An antibody Fv against a halobacterial output domain

The surface covered by this antibody was a stretch of beta strand, with neighbouring helices and loops, on a halobacterial output domain-containing protein from Natrialbaceae. All the structures and outcomes here came from a prediction model, and real binding may differ.

The target sequence was: MHPALATALDRIAARKGCAPTALPPLYEAVDPEALAAVLESNPDVTVRFEYAGYRVVLGPGPDEVGVIDSRG

The starting heavy and light chains were: VH: EVQLQESGAELMKPGASVKISCKATGYNFTHRFMEWIKQRPGHSLEWIGEINAGEDYAYYNEKVKGKVTFTADASSNTAYMQLSSLTSEDSAVYYCARLHSNNGYWGQGTTLTVSS VL: DIELTQSPATLSVTPGDSVSLSCRASQSVSYLLHWYQQKSHESPRLLIKYASQQASGIPSRFSGSGSGTDFTLSINSVETEDFGVYFCQQSIFEPLTFGGGTKLDIK

Here is the predicted structure of the unmutated complex.
């Protein structure tokens, strides 16, 4: 799993007050392997998707992670 | 039932400013993303950006930085987009929308005409 | 910005025909690619989300396929109310972008 994506999942689990394993399956929102490939091949991009009631924003670079409550 | 109702058509002079409204009914928009989209005659759709007022979040397409400002009024469940320093290139239909929800909701569009 | 190239630009068909509309992305957008229909003087209407999922209330004759860079919207047995312009839209890269559209003309 790409480090930025792992960070996003940890933050979402913390906000929901649950373990990361209790989160919905990530593949229902995004293909994690395809997402990782995009992030690794394009260091200057910012990517976004909806997951577990949050807007996840990743990049540019592996340390830029945003988790924004979207409520659906 | 979710509905997005935009303000009426605007006829403006170059250099002026205009504020377009988008009233949401059937849901509380405050903690949801509202998108703004521009469509010039004979052109495709252009994403202007988005606001999530409850998260104090706005993002603007680089192409419109300095021209566009998003605001919101939670008490009236209404989002606003202000365009400044109008030129003829701002003449377009402007939509508010909720993209990528289960149903995808769009306002009816606000036609802006900028002419001398 | 991610460029979405739609082809053909215009497609003329007889009701009952089946058609495929193409959308090609300048780089992989995974399956975060969506399809809209816009009829004359109307706002866009979501047809397909996430490459292949029908939006609520959309007739089963509309289907989507593809991932990465190549996507297809299929309309099985075109009806007269299907006349209009079809746009693809990607949602993974900022800024969000739309394709140039395919105009579907009904003979």
């Amino acid at each position: 799993m790409h480090p930025a994506l792992a960070t996003a999942l940890d933050r979402i689990a913390a906000r929901k007050g649950c373990a990361p394993t209790a989160l919905p399956p990530l593949y229902e929102a995004v293909d994690p392997e395809a997402l990782a490939a995009v992030l690794e091949s394009n260091p200057d991009v910012t990517v976004r998707f909806e997951y577990a009631g949050y807007r996840v924003v990743l990049g540019p670079g592996p340390d830029e992670v945003g988790v924004i409550d979207s409520r659906g | 039932e979710v509905q997005l109702q935009e303000s009426g058509a605007e006829l403006m002079k170059p250099g002026a400013s205009v504020k377009i409204s988008c009233k949401a009914t059937g849901y509380n928009f405050t903690h949801r993303f509202m998108e703004w989209i521009k469509q010039r005659p004979g052109h495709s759709l252009e994403w202007i950006g988005e606001i999530n007022a409850g998260e104090d979040y706005a993002y603007y397409n680089e192409k419109v930085k300095g021209k566009v400002t998003f605001t919101a009024d939670a008490s009236s469940n209404t989002a606003y987009m202000q365009l400044s320093s109008l030129t003829s290139e701002d003449s377009a239909v402007y939509y508010c929308a909720r993209l990528h929800s289960n149903n995808g909701y769009w306002g009816q569009g606000t036609t802006l005409t900028v002419s001398s | 910005d991610i460029e979405l190239t739609q082809s053909p630009a215009t497609l003329s068909v007889t009701p009952g025909d089946s058609v495929s509309l193409s959308c090609r992305a300048s780089q992989s957008v995974s399956y975060l690619l969506h399809w809209y229909q816009q009829k004359s003087h109307e706002s866009p209407r979501l047809l397909i989300k996430y490459a292949s999922q029908q939006a609520s209330g959309i007739p089963s004759r509309f289907s989507g396929s593809g991932s990465g860079t190549d996507f297809t919207l299929s309309i099985n047995s075109v009806e007269t109310e299907d006349f209009g312009v079809y746009f693809c839209q990607q949602s993974i890269f900022e800024p969000l972008t739309f394709g140039g559209g395919t105009k579907l003309d009904i003979k």

Residues are numbered sequentially along each chain, without an antibody numbering scheme. At the start, the heavy chain lay over target I68 to R71, with heavy E50 forming salt bridges to target R48 and R55. The light chain ran its CDR3 along target T46 to R48 and set its CDR1 near target V30. Each mutant was built on, and compared with, the best design so far, which I call the working design.

Heavy S101E changed a CDR3 serine that had no steady contact with the target. Given this edit, the model expected improved binding, and it was kept. The glutamate formed a salt bridge with target R55, which apparently outweighed its closeness to the like charge of target E50. Light Y31 also gained a hydrogen bond to the backbone of target A29.

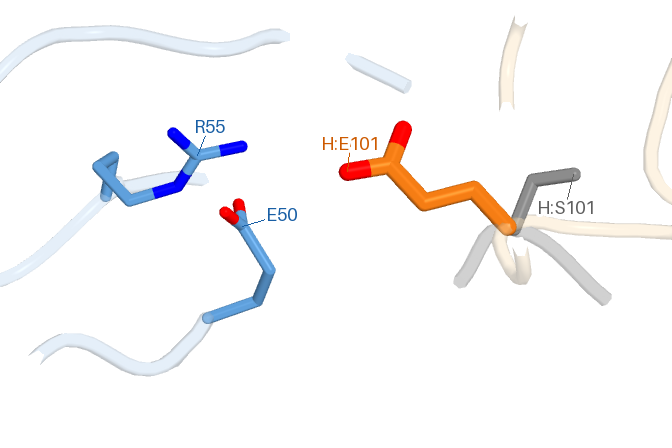
Heavy S101E beside target E50 and R55, with the old side chain gray, the new one orange and target residues blue. The close-ups each come from a single predicted structure, whose polar contacts are dashed; the text follows the consensus of the predictions, so the two can differ.

Heavy E55D shortened a CDR2 glutamate that lay against target I68 and D69, close to the latter's negative charge. With it, the binder was predicted to hold the target far less firmly, and no reliable pose emerged. The shorter side chain may have lost packing while keeping the repulsion.

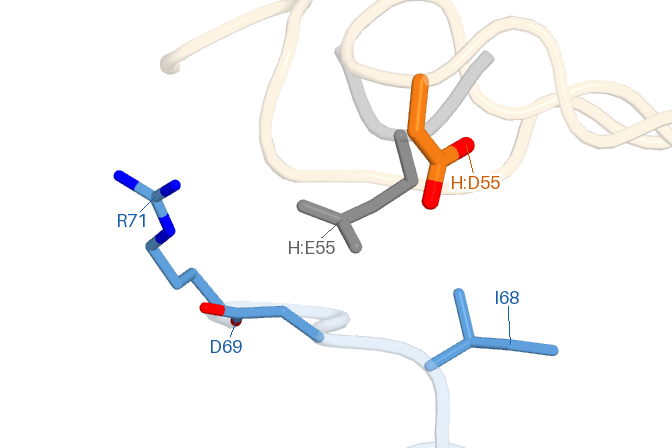
Heavy E55D, overlaid on the earlier pose, with target I68, D69 and R71.

Heavy F33I/light I92P altered both chains. The CDR1 phenylalanine rested on target R55, I68 and S70, while the CDR3 isoleucine touched target V47 and shared a backbone hydrogen bond with target R48. Engineered into the working design, the pair greatly loosened predicted binding and left the pose uncertain. Isoleucine lacks a flat ring and proline lacks a backbone NH, so either could have been responsible.

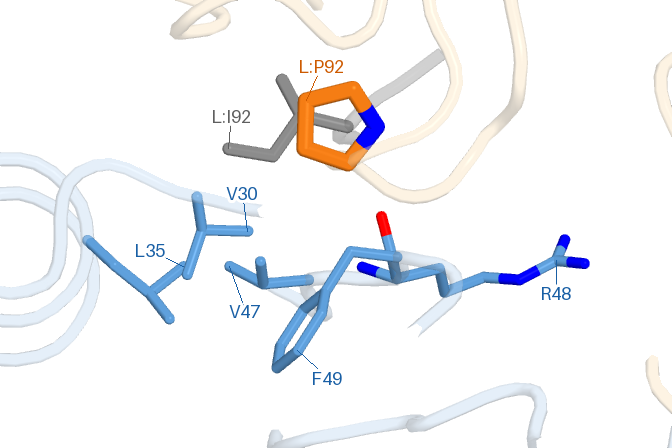
Light I92P with target V30, L35, V47, R48 and F49.

Heavy E55Q removed the charge from the glutamate beside target I68 and D69 while keeping its length. Predicted binding moved downward, though less than with aspartate, and the model could not place the binder with confidence. Relieving the repulsion might have seemed helpful, but the results suggested that both length and charge mattered here.

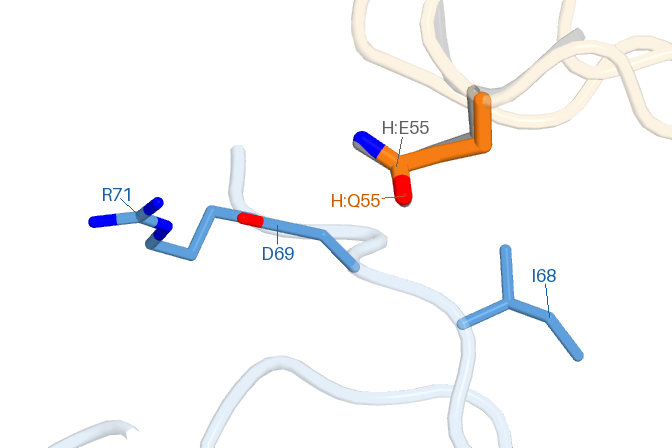
Heavy E55Q with target I68, D69 and R71.

Heavy H31L/N52Y replaced a CDR1 histidine that only grazed target D69 to R71 and a CDR2 asparagine hydrogen bonded to the backbone of target D69. The model expected sharply diminished binding and offered no dependable pose. Putting a bulky ring in place of that small polar contact was a plausible cause, though neither edit was tested alone.

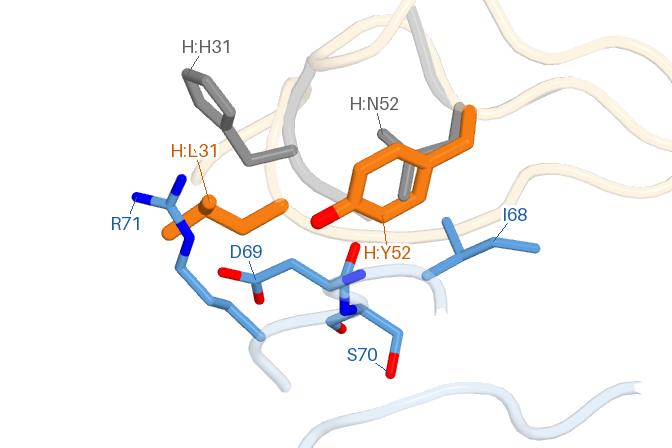
Heavy H31L/N52Y, overlaid on the earlier pose, with target I68 to R71.

Heavy F33W/light S91F enlarged the ring on target R55, I68 and S70, along with a CDR3 serine that brushed target R48. With both, the predicted hold was much weaker and the placement unreliable. Crowding seemed likely, but this mutant could not show at which site.

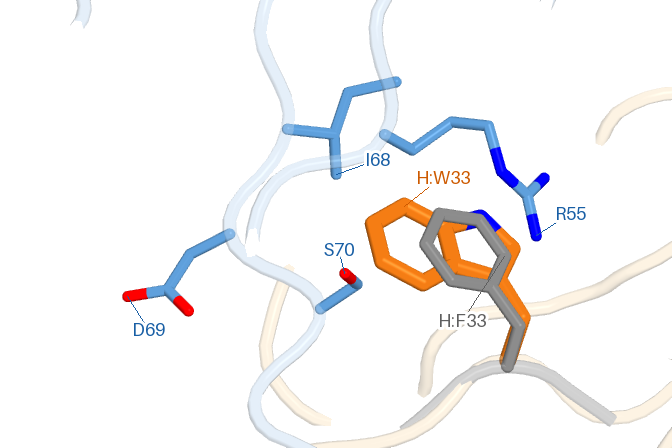
Heavy F33W, overlaid on the earlier pose, with target R55, I68, D69 and S70.

Light L96I rearranged a CDR3 leucine lying against target R48. In the working design, it loosened modelled binding. Isoleucine still met that arginine, but light I92 lost its contact with target V47, and heavy R32 lost a hydrogen bond to the backbone of target R71. Branching nearer the backbone may have shifted how the whole Fv sat.

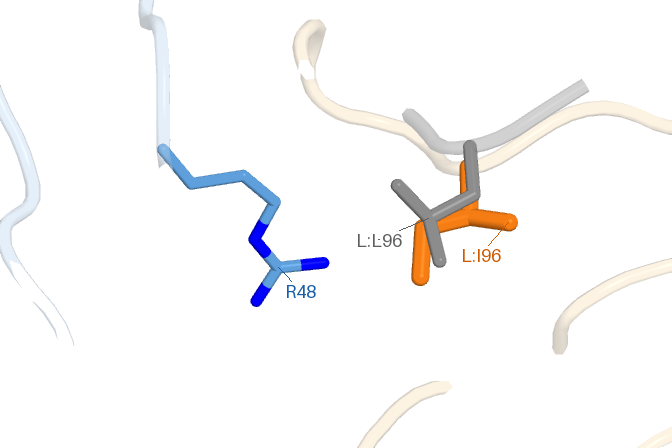
Light L96I with target R48.

Heavy F33W was then tried alone, at the phenylalanine covering target R55, I68 and S70. Predicted binding fell steeply, with no trustworthy pose. Tryptophan was therefore enough to account for the loss in the earlier pair, probably because its double ring did not fit.

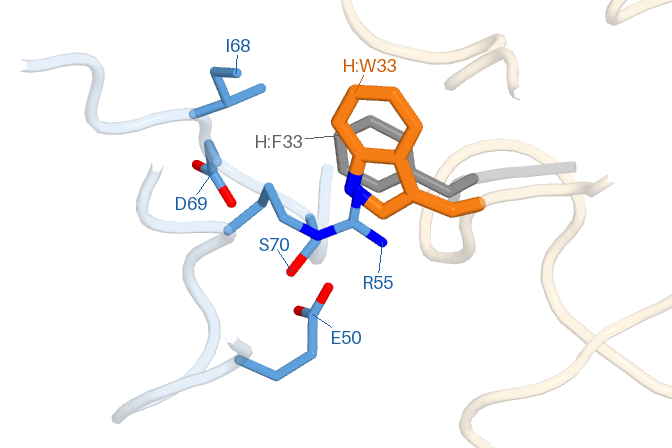
Heavy F33W with target E50, R55, I68, D69 and S70.

Light E94Q neutralized a CDR3 glutamate that formed a salt bridge with target R48, leaned on it and on target T46, and made a backbone hydrogen bond to T46. The model expected improved binding, and the edit was carried forward. Glutamine kept the packing and backbone bond and now hydrogen bonded to R48, although light L32 lost touch with target F49. With heavy E50 already pairing with that arginine, a neutral partner may have been less costly to bury than a second acid.

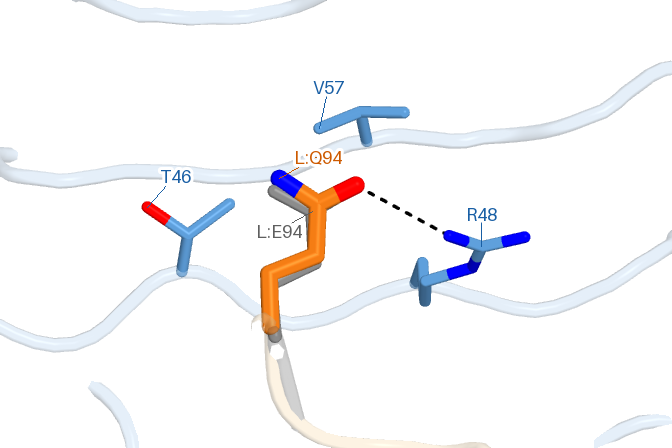
Light E94Q with target T46, R48 and V57.

Light I92T put a smaller, polar residue where isoleucine met target V47 and bonded to the backbone of target R48. The binder was predicted to hold less firmly. The backbone bond survived, but the V47 contact went, as did several light Y31 contacts with target Y27 and V30. Threonine probably offered too little hydrophobic surface.

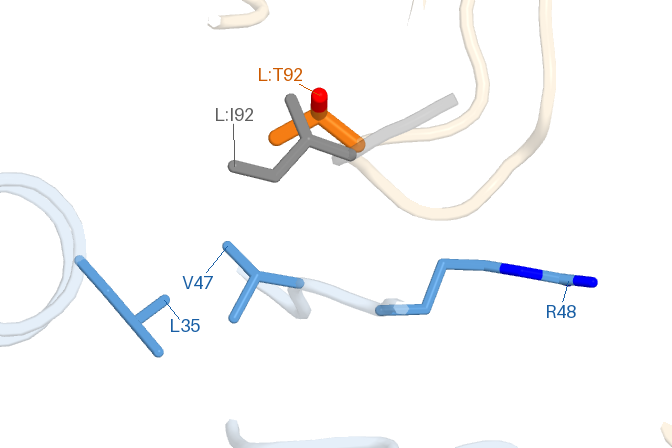
Light I92T with target L35, V47 and R48.

Light I92L exchanged the same isoleucine, on target V47 and R48, for its isomer. Built into the working design, it tightened predicted binding and was retained. The contacts were unchanged and so did not explain the gain, though leucine's shape may have fitted the hydrophobic patch better.

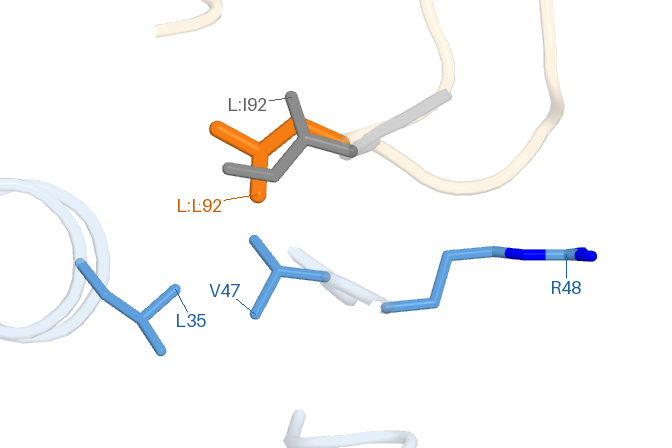
Light I92L with target L35, V47 and R48.

Heavy R32M/E101F removed two charges, a CDR1 arginine lying on target R71 and G72 and the glutamate that touched target E50 and paired with target R55. Predicted binding stayed about level, and the pair was not adopted. Methionine kept the arginine's packing, whereas phenylalanine found no steady partner. The salt bridge thus looked dispensable in this combination, though a gain from one edit could have hidden a loss from the other.

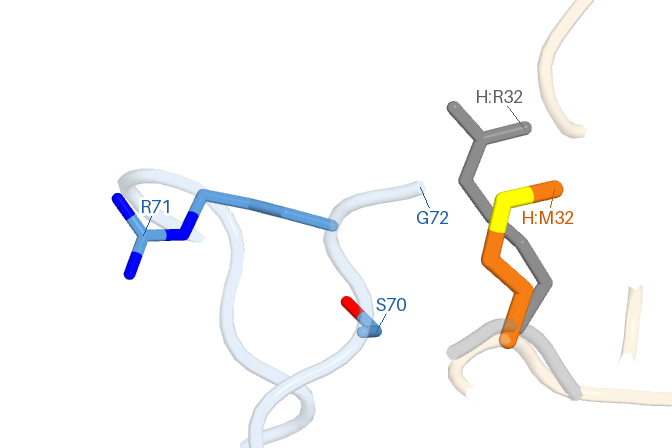
Heavy R32M with target S70, R71 and G72.

Heavy F33Y added a hydroxyl to the ring over target R55, I68 and S70. The model expected far poorer binding and gave no convincing pose. Taken with tryptophan, this suggested a snug site with little tolerance for extra bulk or polarity.

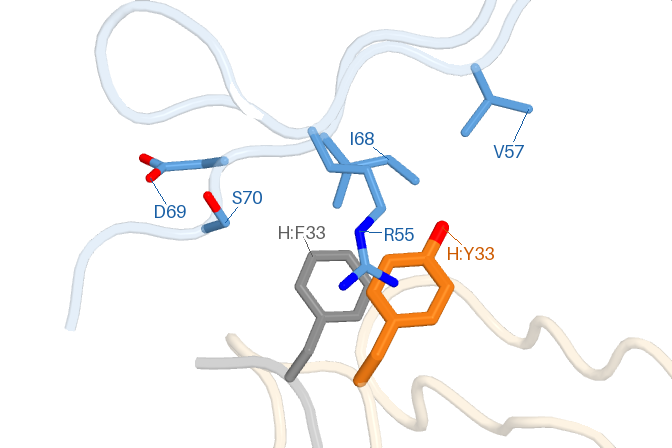
Heavy F33Y with target R55, V57, I68, D69 and S70.

Light Y31K replaced a CDR1 tyrosine that rested on target A29 and V30 and hydrogen bonded to their backbone. With lysine, the binder was predicted to hold more firmly, and this became the working design. The new side chain made no steady contact, so direct interactions did not account for the result. A looser attraction to the nearby acids, target E28 and D31, was one possibility.

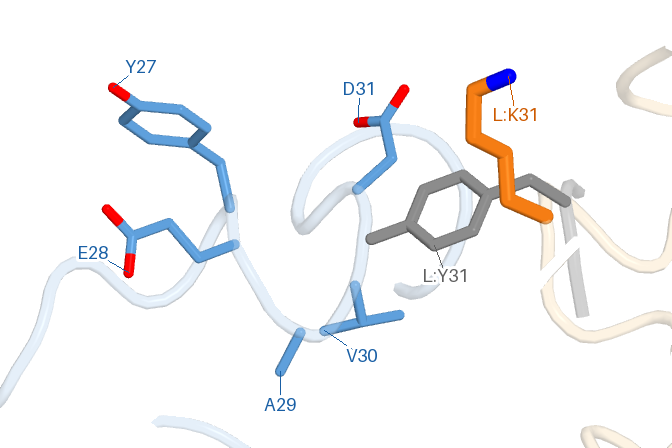
Light Y31K with target Y27 to D31.

Light L92T/Q94R changed both residues whose backbones bonded to the target strand, the leucine at target V47 and R48 and the glutamine at target T46 and R48. Together they loosened predicted binding severely and left the pose in doubt. Threonine had already fared poorly here, and an arginine facing target R48 probably added repulsion, though its share was not isolated.

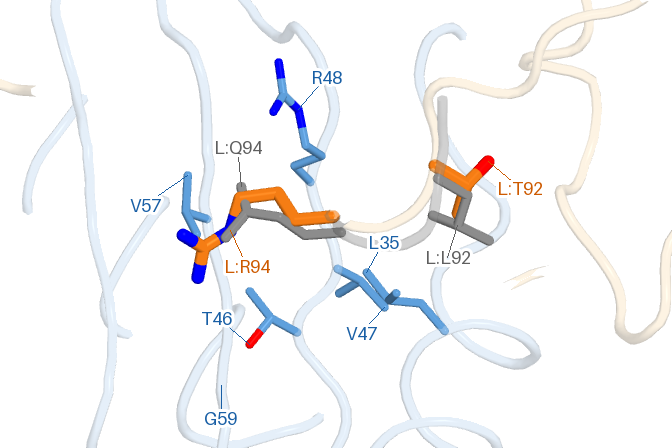
Light L92T/Q94R, overlaid on the earlier pose, with target L35, T46 to R48, V57 and G59.

Heavy R32Y replaced the arginine, which at this stage hydrogen bonded to the backbone of target R71. The predicted trend was downward. Tyrosine lay against R71 without making that bond, and heavy E55 lost its own bond to the backbone of target D69. Since methionine had been tolerated in a pair, the rigid ring may have mattered more than the missing charge.

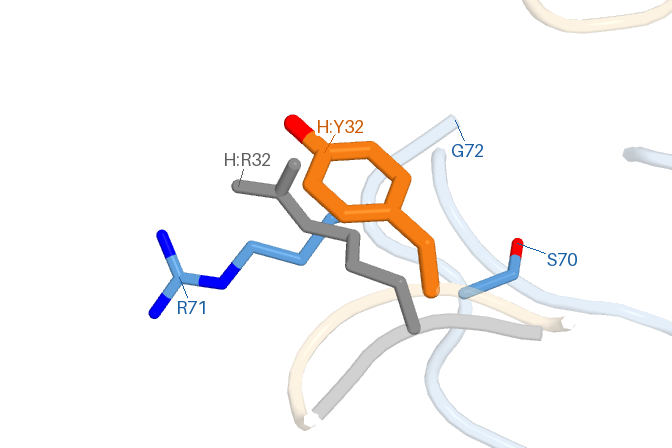
Heavy R32Y with target S70, R71 and G72.

Heavy N102Y/light S30D changed a CDR3 asparagine with no steady target contact and a CDR1 serine that only skimmed target D31. Given both, the model expected improved binding, and they were kept. The tyrosine hydrogen bonded to the backbone of target S70 and settled against target G72, while the aspartate bonded to the backbone of target D31. Heavy E35 lost its salt bridge to target R55. New contacts at opposite edges of the site presumably outweighed that loss, but the credit could not be divided.

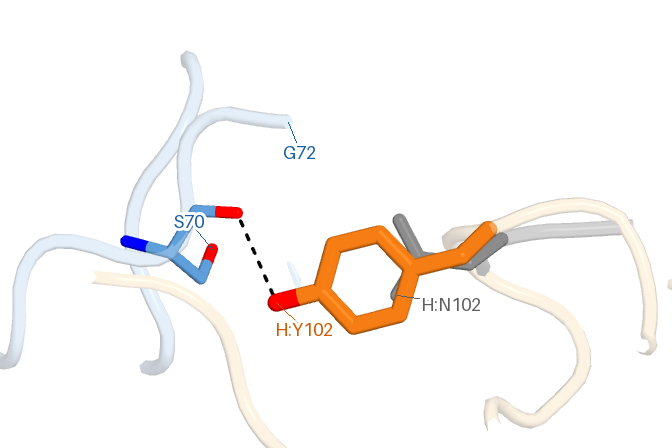
Heavy N102Y with target S70 and G72.

Light Y50L/F93Y altered a CDR2 tyrosine hydrogen bonded to target E50 and a CDR3 phenylalanine seated on target V38 and V47. The predicted hold became far weaker, and the binder had no well-defined placement. Leucine could not make the hydrogen bond, and the added hydroxyl may have suited the valines poorly, but the two effects were not separated.

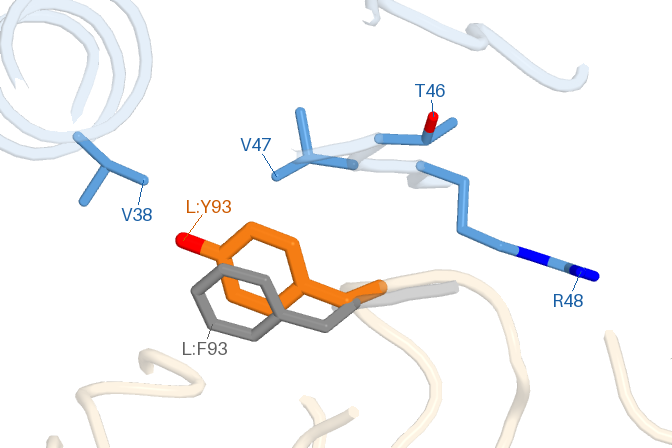
Light F93Y, overlaid on the earlier pose, with target V38, T46, V47 and R48.

The best design overall carried heavy S101E/N102Y and light S30D/Y31K/I92L/E94Q. It was predicted to bind far better than the start, with a confidently modelled interface. In it, heavy E55 formed a salt bridge with target R15, which may explain why neither a shorter nor a neutral side chain had served there.

Its sequences were: VH: EVQLQESGAELMKPGASVKISCKATGYNFTHRFMEWIKQRPGHSLEWIGEINAGEDYAYYNEKVKGKVTFTADASSNTAYMQLSSLTSEDSAVYYCARLHEYNGYWGQGTTLTVSS VL: DIELTQSPATLSVTPGDSVSLSCRASQSVDKLLHWYQQKSHESPRLLIKYASQQASGIPSRFSGSGSGTDFTLSINSVETEDFGVYFCQQSLFQPLTFGGGTKLDIK

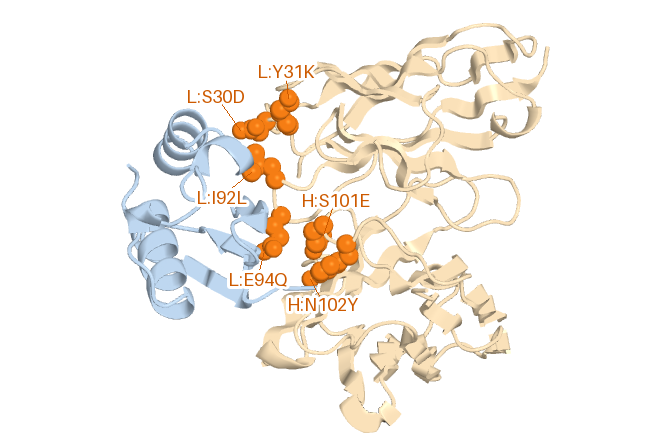
The final complex, with the target pale blue, the binder pale orange and side chains that differ from the start as orange spheres.

For this target, the predictions favored acids at heavy 50 and 101 facing target R48 and R55, a full-length glutamate at heavy 55, and phenylalanine at heavy 33 over target R55, I68 and S70. On the light chain they favored backbone pairing with target T46 and R48, leucine at 92 and phenylalanine at 93 against target V47, neutral glutamine at 94, and leucine at 96 beside target R48. Around the rim, the preferred design bonded to the target backbone through heavy R32, N52 and Y102 and light D30, and had lysine at light 31.

The predictions argued against larger or more polar rings at heavy 33, aspartate or glutamine at heavy 55, tyrosine at heavy 32, threonine at light 92 and isoleucine at light 96. Proline at light 92, arginine at light 94, bulk at heavy 52 and changes to light Y50 or F93 were also suspect, though tested only in pairs.